# Mutating a nanobody against a sigma-70 region 4 protein

The target, an RNA polymerase sigma-70 region 4 domain-containing protein from Lachnospiraceae: MGEQSFDVTKSLSAKQYLEQLEIIDVKIRQMEEELESLRSNVCSVGSVEYGREKVQTSRSNDPLGHAVTKYVALHDEIREGMNRFADIKHQVVKEIQSLNNVNHIQVLFKVYVQYKSLKAASNEMGMSYQYVRKIHQSALDAFKSMHPDMRYLT

The starting binder, a nanobody (VHH): EVQLVESGGGLVQAGGSLRLSCAASGFTFSKYASYWYRQAPGKEREWVAAISIIGITFYADSVKGRFTISRDNSKNTVYLQMNSLKPEDTAVYYCNVFRRGVFSPPESYWGQGTQVTVSS

Computed backbone of the complex, before any changes:
Amino acid sequence: MGEQSFDVTKSLSAKQYLEQLEIIDVKIRQMEEELESLRSNVCSVGSVEYGREKVQTSRSNDPLGHAVTKYVALHDEIREGMNRFADIKHQVVKEIQSLNNVNHIQVLFKVYVQYKSLKAASNEMGMSYQYVRKIHQSALDAFKSMHPDMRYLT
Amino acid sequence: EVQLVESGGGLVQAGGSLRLSCAASGFTFSKYASYWYRQAPGKEREWVAAISIIGITFYADSVKGRFTISRDNSKNTVYLQMNSLKPEDTAVYYCNVFRRGVFSPPESYWGQGTQVTVSS
């Protein structure tokens, strides 16, 4: 008897697929915060105040070189990640806009592209929360029907 | 197979010049930042210069104004032009490429090094 068989044909739900945009965006924003921290570290390591006692680092590594290496690599990766995210976002927006129902397009864009709650989306659409919940579910169903081959964006 | 091969090292008189090359193969060179490090006998490896994927350069204070890092993506090669060499520049010089992935694991590759000896 072999190992447990896994179904390699599993696909993402429409909700899981659309939620990827915010996850990628959050990761890029966290990288930007890390970059600022690394920039401060590069400036700090390269600073030597005249007349102060030299504080020997406990590591015999090259701390300036290590800091510069990390900074340059992260800067390059953020740039590449931002460009790729722009392309991914453009593709997902086009997929949403391909739907045939204006209310479906609006709710998916507000929730998954603009990161709004269903309550906020309902207020902006001028509709009750309960009605927008129904629209949201039917929008996900329509999205799955229109785009059945949903995969991880990264 | 990933390879980084340094060349251009040798013996040179103080005040002279050398140009190091690091030829890359087996990966998409243009996606990696490139670095030069050096290690003198009995000393720790130290960073010398860096060049980003878009050509922004950085230098250690000890080599600013004397060394120039450059890259040629069409030849998959990073260079270090070393001018006004001093005996203190004597070391094994290592090429390194590094890429930190948001969407993939970080990758780092090192060359085997090339000896630079500067005589007084």

The site was largely helical. The binder's framework residue W47 rested on target L64, G65 and V68, while CDR1 met T69 and CDR2 lay along V68, V72, D76 and R79. In CDR3, R99 and R100 paired with target glutamates, V102 touched M31 and E77, and F103 sat among I24, G81, R84 and T154.

All structures and binding effects described here were predicted by computation, not measured. Numbering is sequential along each chain and follows no antibody scheme.

## Candidate 1: A33S

A33S left predicted binding essentially unchanged. This CDR1 residue only grazed target V72 and D76, with or without a hydroxyl. Elsewhere, the salt bridge to target E77 passed from binder R99 to R100. The starting design remained the running best.

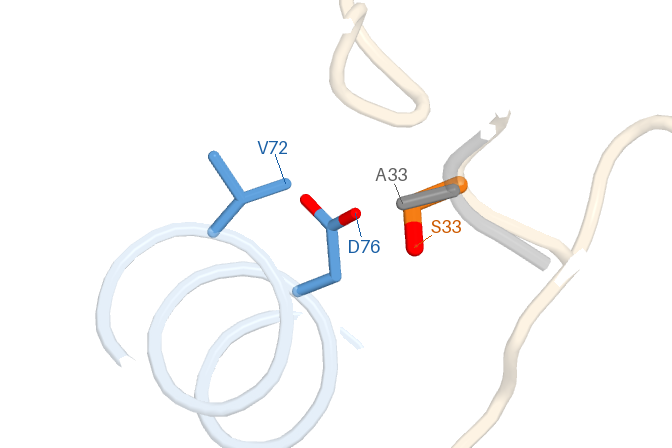
A33S beside target V72 and D76, with the old side chain gray, the new one orange and target residues blue. In every panel, a dashed line is a polar contact in that particular model; a bond that most other predictions lack is treated as absent in the text.

## Candidate 2: I53T and V102L

Together, I53T and V102L were computed to be favorable, giving a new running best. In CDR2, T53 kept the backbone hydrogen bond to target D76 and added hydrogen bonds to D76 and R79, which isoleucine's side chain could not make. In CDR3, L102 still touched target M31, and its backbone now bonded to E77. Binder R100 also replaced R99 as the salt-bridge partner of E77. A hydroxyl plausibly suited the charged surface, but neither mutation was isolated.

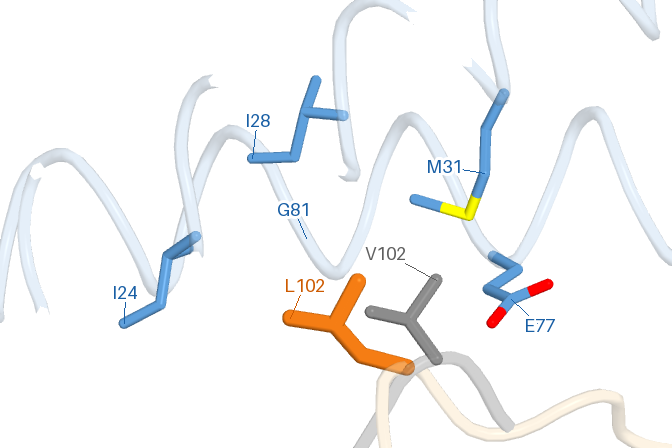
V102L with target I24, I28, M31, E77 and G81.

## Candidate 3: G101S and L102A

The predicted effect of G101S with L102A was negative, and the pair was dropped. Binder G101 had only brushed target E77, whereas L102 had leaned on M31. Alanine would offer that methionine less nonpolar surface, but the variant could not be placed reliably, so its contacts were unknown.

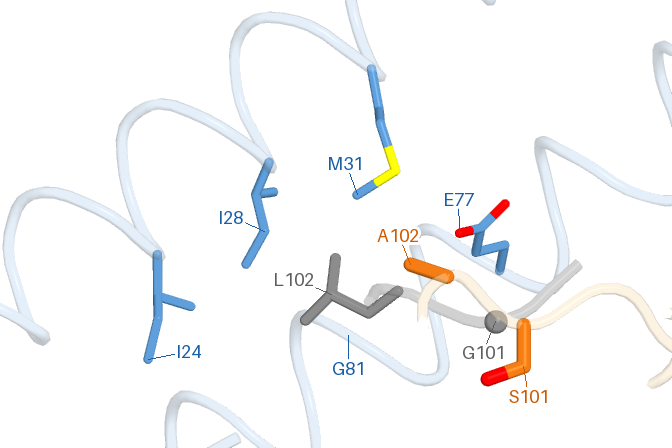
G101S and L102A with target I24, I28, M31, E77 and G81.

## Candidate 4: A33S and I54V

Combining A33S with I54V improved predicted binding, and both were carried forward. S33 remained marginal to target V72 and D76, and V54 in CDR2 lay against R79 as isoleucine had. Binder L102 gained contact with target I28, but Y35 and Y37 lost their hydrogen bonds to target T69, and R100 its salt bridge to E34. Since A33S alone had been neutral on the starting design, I54V or the combination may have mattered. The contacts gave no clear explanation.

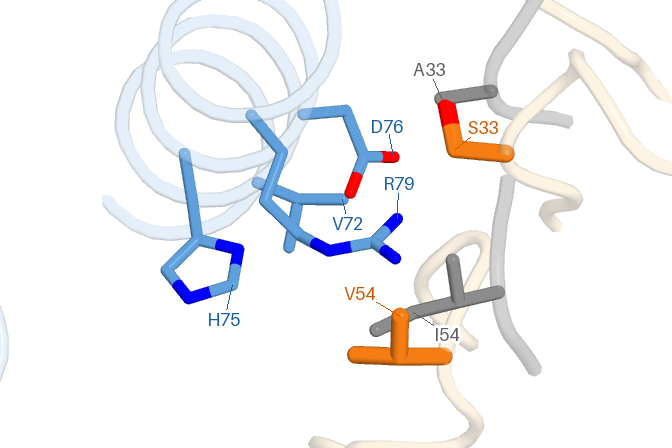
A33S and I54V with target V72, H75, D76 and R79.

## Candidate 5: Y35H and F103L

Y35H with F103L was computed to be strongly unfavorable and was discarded. Y35 in CDR1 had rested on target T69, and the F103 ring had spanned target I24, G81, R84, I88 and T154. Smaller side chains may have covered these surfaces poorly, although no dependable model of the complex emerged and either mutation could have been responsible.

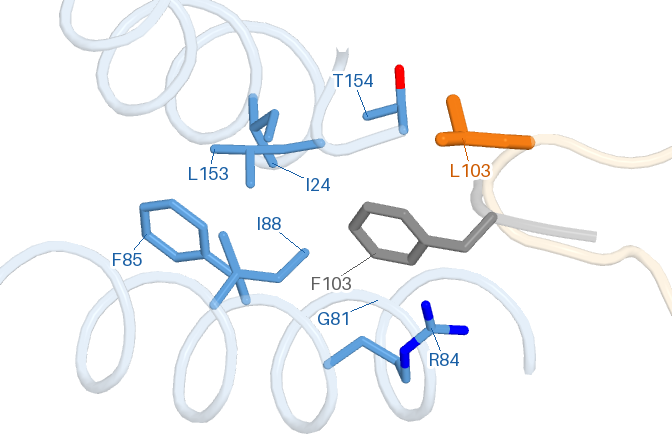
F103L, with the variant laid onto the earlier design's pose, near target I24, G81, R84, I88 and T154.

## Candidate 6: G101S

On its own, G101S had a positive predicted effect and joined the running best. Glycine had scarcely reached target E77 and E80, while serine formed a hydrogen bond to E80, whose carboxylate is a good acceptor for a hydroxyl. This suggested that L102A had caused the loss in candidate 3, although the background sequence had since changed.

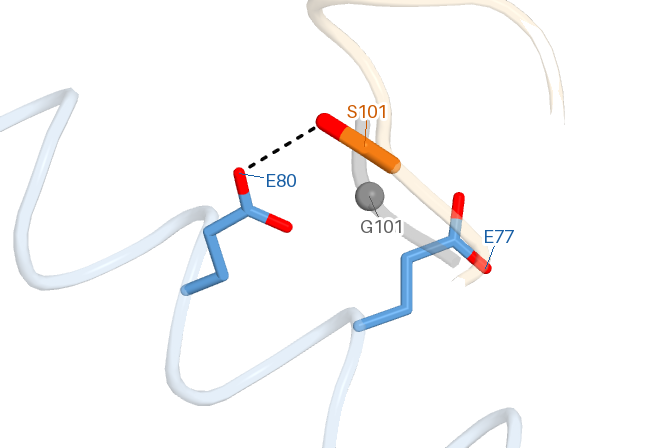
G101S beside target E77 and E80.

## Candidate 7: Y32F and L102I

Predicted binding was about the same with Y32F and L102I, so neither was kept. Position 32 in CDR1 made no lasting target contact with either ring. L102 had touched target K27, I28 and M31, whereas I102 touched M31 and E77 and bonded to E77 through its backbone. The position apparently tolerated different branching in a hydrophobic residue of equal size.

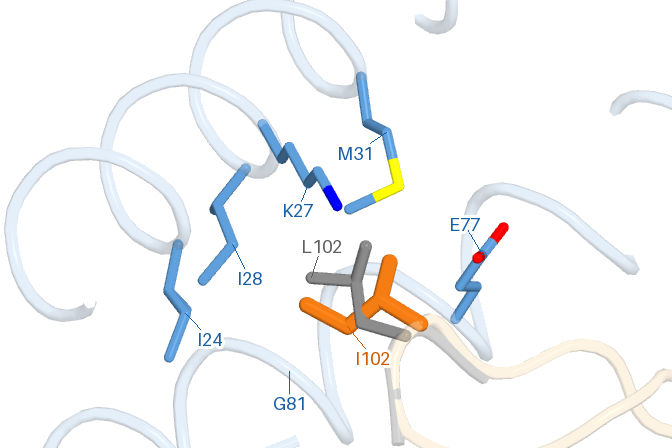
L102I among target K27, I28, M31 and E77.

## Candidate 8: F103E

F103E sharply reduced predicted binding and was rejected. Phenylalanine had lain against target R84, I88 and T154, but glutamate merely skimmed T154 and formed no salt bridge with R84. Despite some gains elsewhere, binder F58, S101 and L102 lost interactions with target V68, E80 and M31, respectively. This single mutation showed the importance of position 103, probably because a carboxylate is costly to bury and cannot replace a ring's nonpolar face.

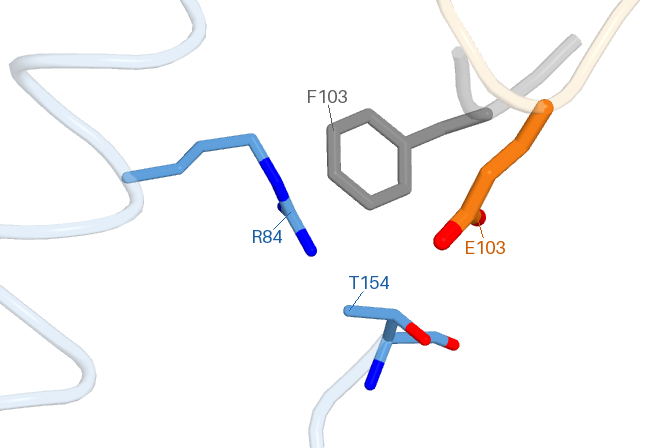
F103E near target R84 and T154, with the old binder laid onto the new pose.

## Candidate 9: R99N and F103S

R99N and F103S had a large negative predicted effect, leaving the running best in place. Binder R99 had formed a salt bridge with target E80 while lying near the like-charged R84. The variant's placement was uncertain, but serine could hardly cover target R84, I88 and T154 as F103 had. Losing the ring was a likely cause, though R99N may have contributed.

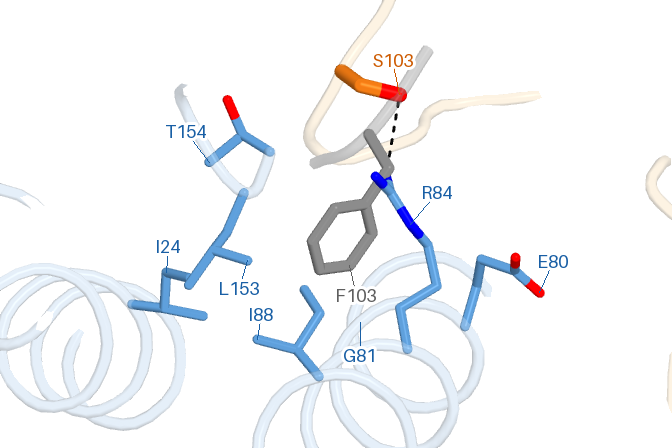
F103S with target G81, R84, I88 and T154.

## Candidate 10: R99Q

R99Q was computed to be neutral and was not adopted. Glutamine made no persistent target contact, giving up both arginine's attraction to target E80 and its repulsion from R84. The two effects may have roughly cancelled, so a salt bridge should be judged together with the charges around it.

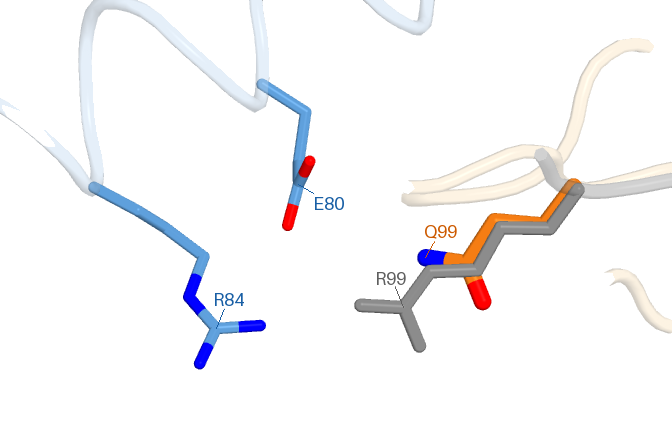
R99Q beside target E80 and R84.

## Candidate 11: L102K and F103D

With L102K and F103D, predicted binding was greatly reduced, and both were set aside. Charges replaced the hydrophobic side chains that had covered target K27, I28 and M31 on one side and R84, I88 and T154 on the other. No trustworthy arrangement was obtained, but the result was consistent with that of the acidic replacement F103E.

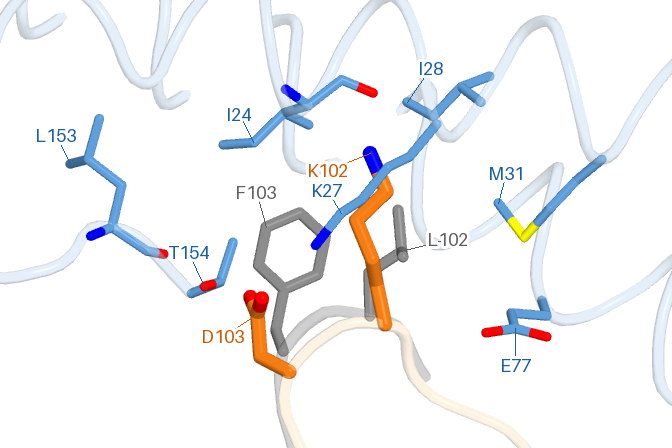
L102K and F103D, with the variant laid onto the earlier design's pose, near target K27, I28, M31 and T154.

## Candidate 12: I56L and F103W

The predicted effect of I56L with F103W was positive, and the pair entered the running best. In CDR2, L56 settled against target H75, which isoleucine had hardly reached. W103 kept the contacts with target R84, I88 and T154, added G81, and hydrogen-bonded to the backbone of L153. Tryptophan offers a broader ring system and an NH donor that phenylalanine lacks. Either mutation may have helped outweigh the loss of binder S101's hydrogen bond to target E80.

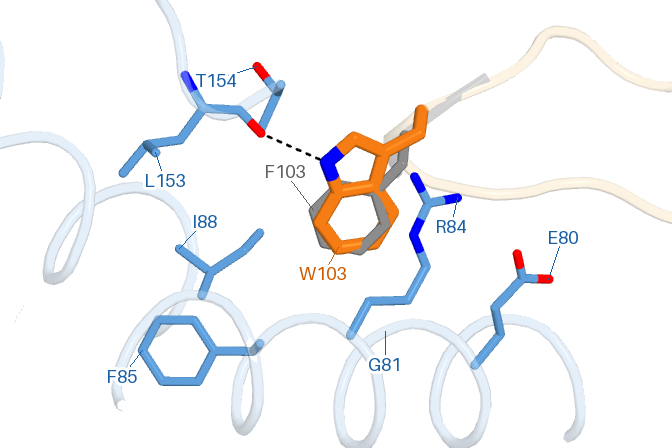
F103W among target G81, R84, I88, L153 and T154.

## Candidate 13: S33V and Y35F

S33V and Y35F were computed to be unfavorable together and were not retained. V33 pressed on target V72 and D76, which serine had only grazed, while F35 kept T69 but lost V72. Binder W47 and T53 gained contacts, but L56 left target H75. Placing a nonpolar group against an aspartate may have been costly, though the contacts did not settle the cause.

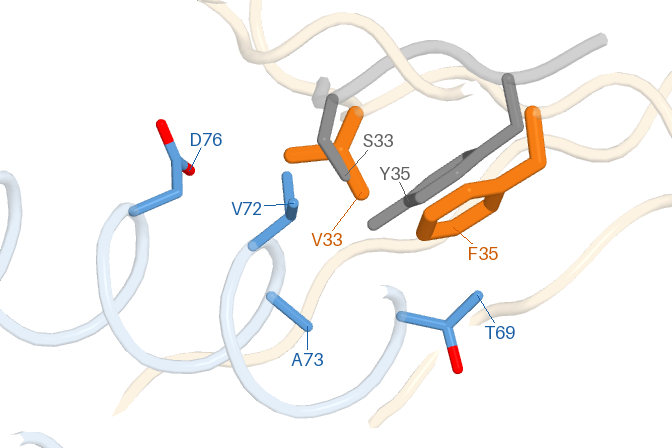
S33V and Y35F with target T69, V72, A73 and D76.

## Candidate 14: T53I and W103R

Predicted binding fell steeply with T53I and W103R, so the running best stood. I53 kept the backbone hydrogen bond to target D76 but lost the side-chain one. R103 retained only target T154 from tryptophan's contacts, and brought a positive charge to a patch containing R84. Both mutations removed interactions, and their shares of the loss could not be separated.

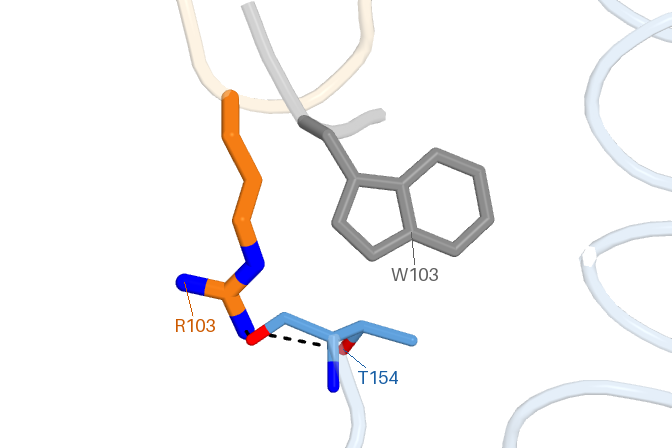
W103R beside target T154, with the old binder laid onto the new pose.

## Candidate 15: R99H

R99H improved predicted binding and was kept. Histidine replaced the salt bridge to target E80 with a hydrogen bond, and the like-charge encounter with R84 disappeared. Being mostly uncharged at neutral pH, it plausibly avoided arginine's repulsion while holding a contact that glutamine had not.

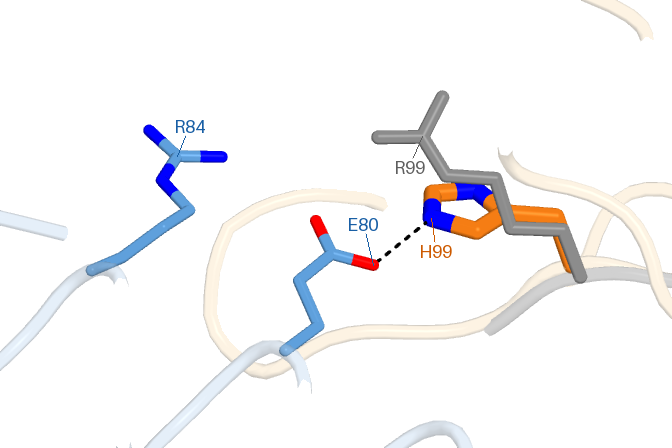
R99H beside target E80 and R84.

## The resulting design

Candidate 15 was the best overall: EVQLVESGGGLVQAGGSLRLSCAASGFTFSKYSSYWYRQAPGKEREWVAAISTVGLTFYADSVKGRFTISRDNSKNTVYLQMNSLKPEDTAVYYCNVFHRSLWSPPESYWGQGTQVTVSS

It carried A33S, I53T, I54V, I56L, R99H, G101S, V102L and F103W. Its predicted binding was greatly improved over the start, and its interface was modelled with confidence.

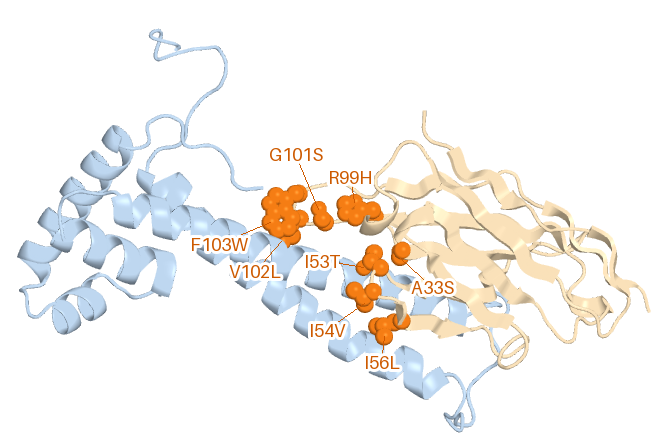
The final complex, with the target pale blue, the binder pale orange and side chains that differ from the start as orange spheres.

## What this target wants from a binder

The predictions favored a large aromatic residue at binder position 103, with the best design placing tryptophan against target G81, R84, I88 and T154. Beside it, leucine or isoleucine at 102 covered target M31. Near the target's acidic residues, they favored histidine at 99 and serine at 101 by E80, and the improved designs carried threonine at 53 by D76. Binder R100, never mutated, paired with target E77.

The rest of the modelled interface was mainly aromatic and aliphatic packing. Binder Y35, W47, F58 and F98 covered the target helix from L64 to A73, while V54 and L56 met target R79 and H75. Support for the choices at 53, 54, 56 and 102, and for tryptophan over phenylalanine, came only from paired mutations.

The predictions argued against alanine at 102 and against combining S33V with Y35F. Above all, they disfavored giving up the aromatic ring at 103: every candidate with a charged or smaller residue there had far weaker predicted binding, although only glutamate was tested alone.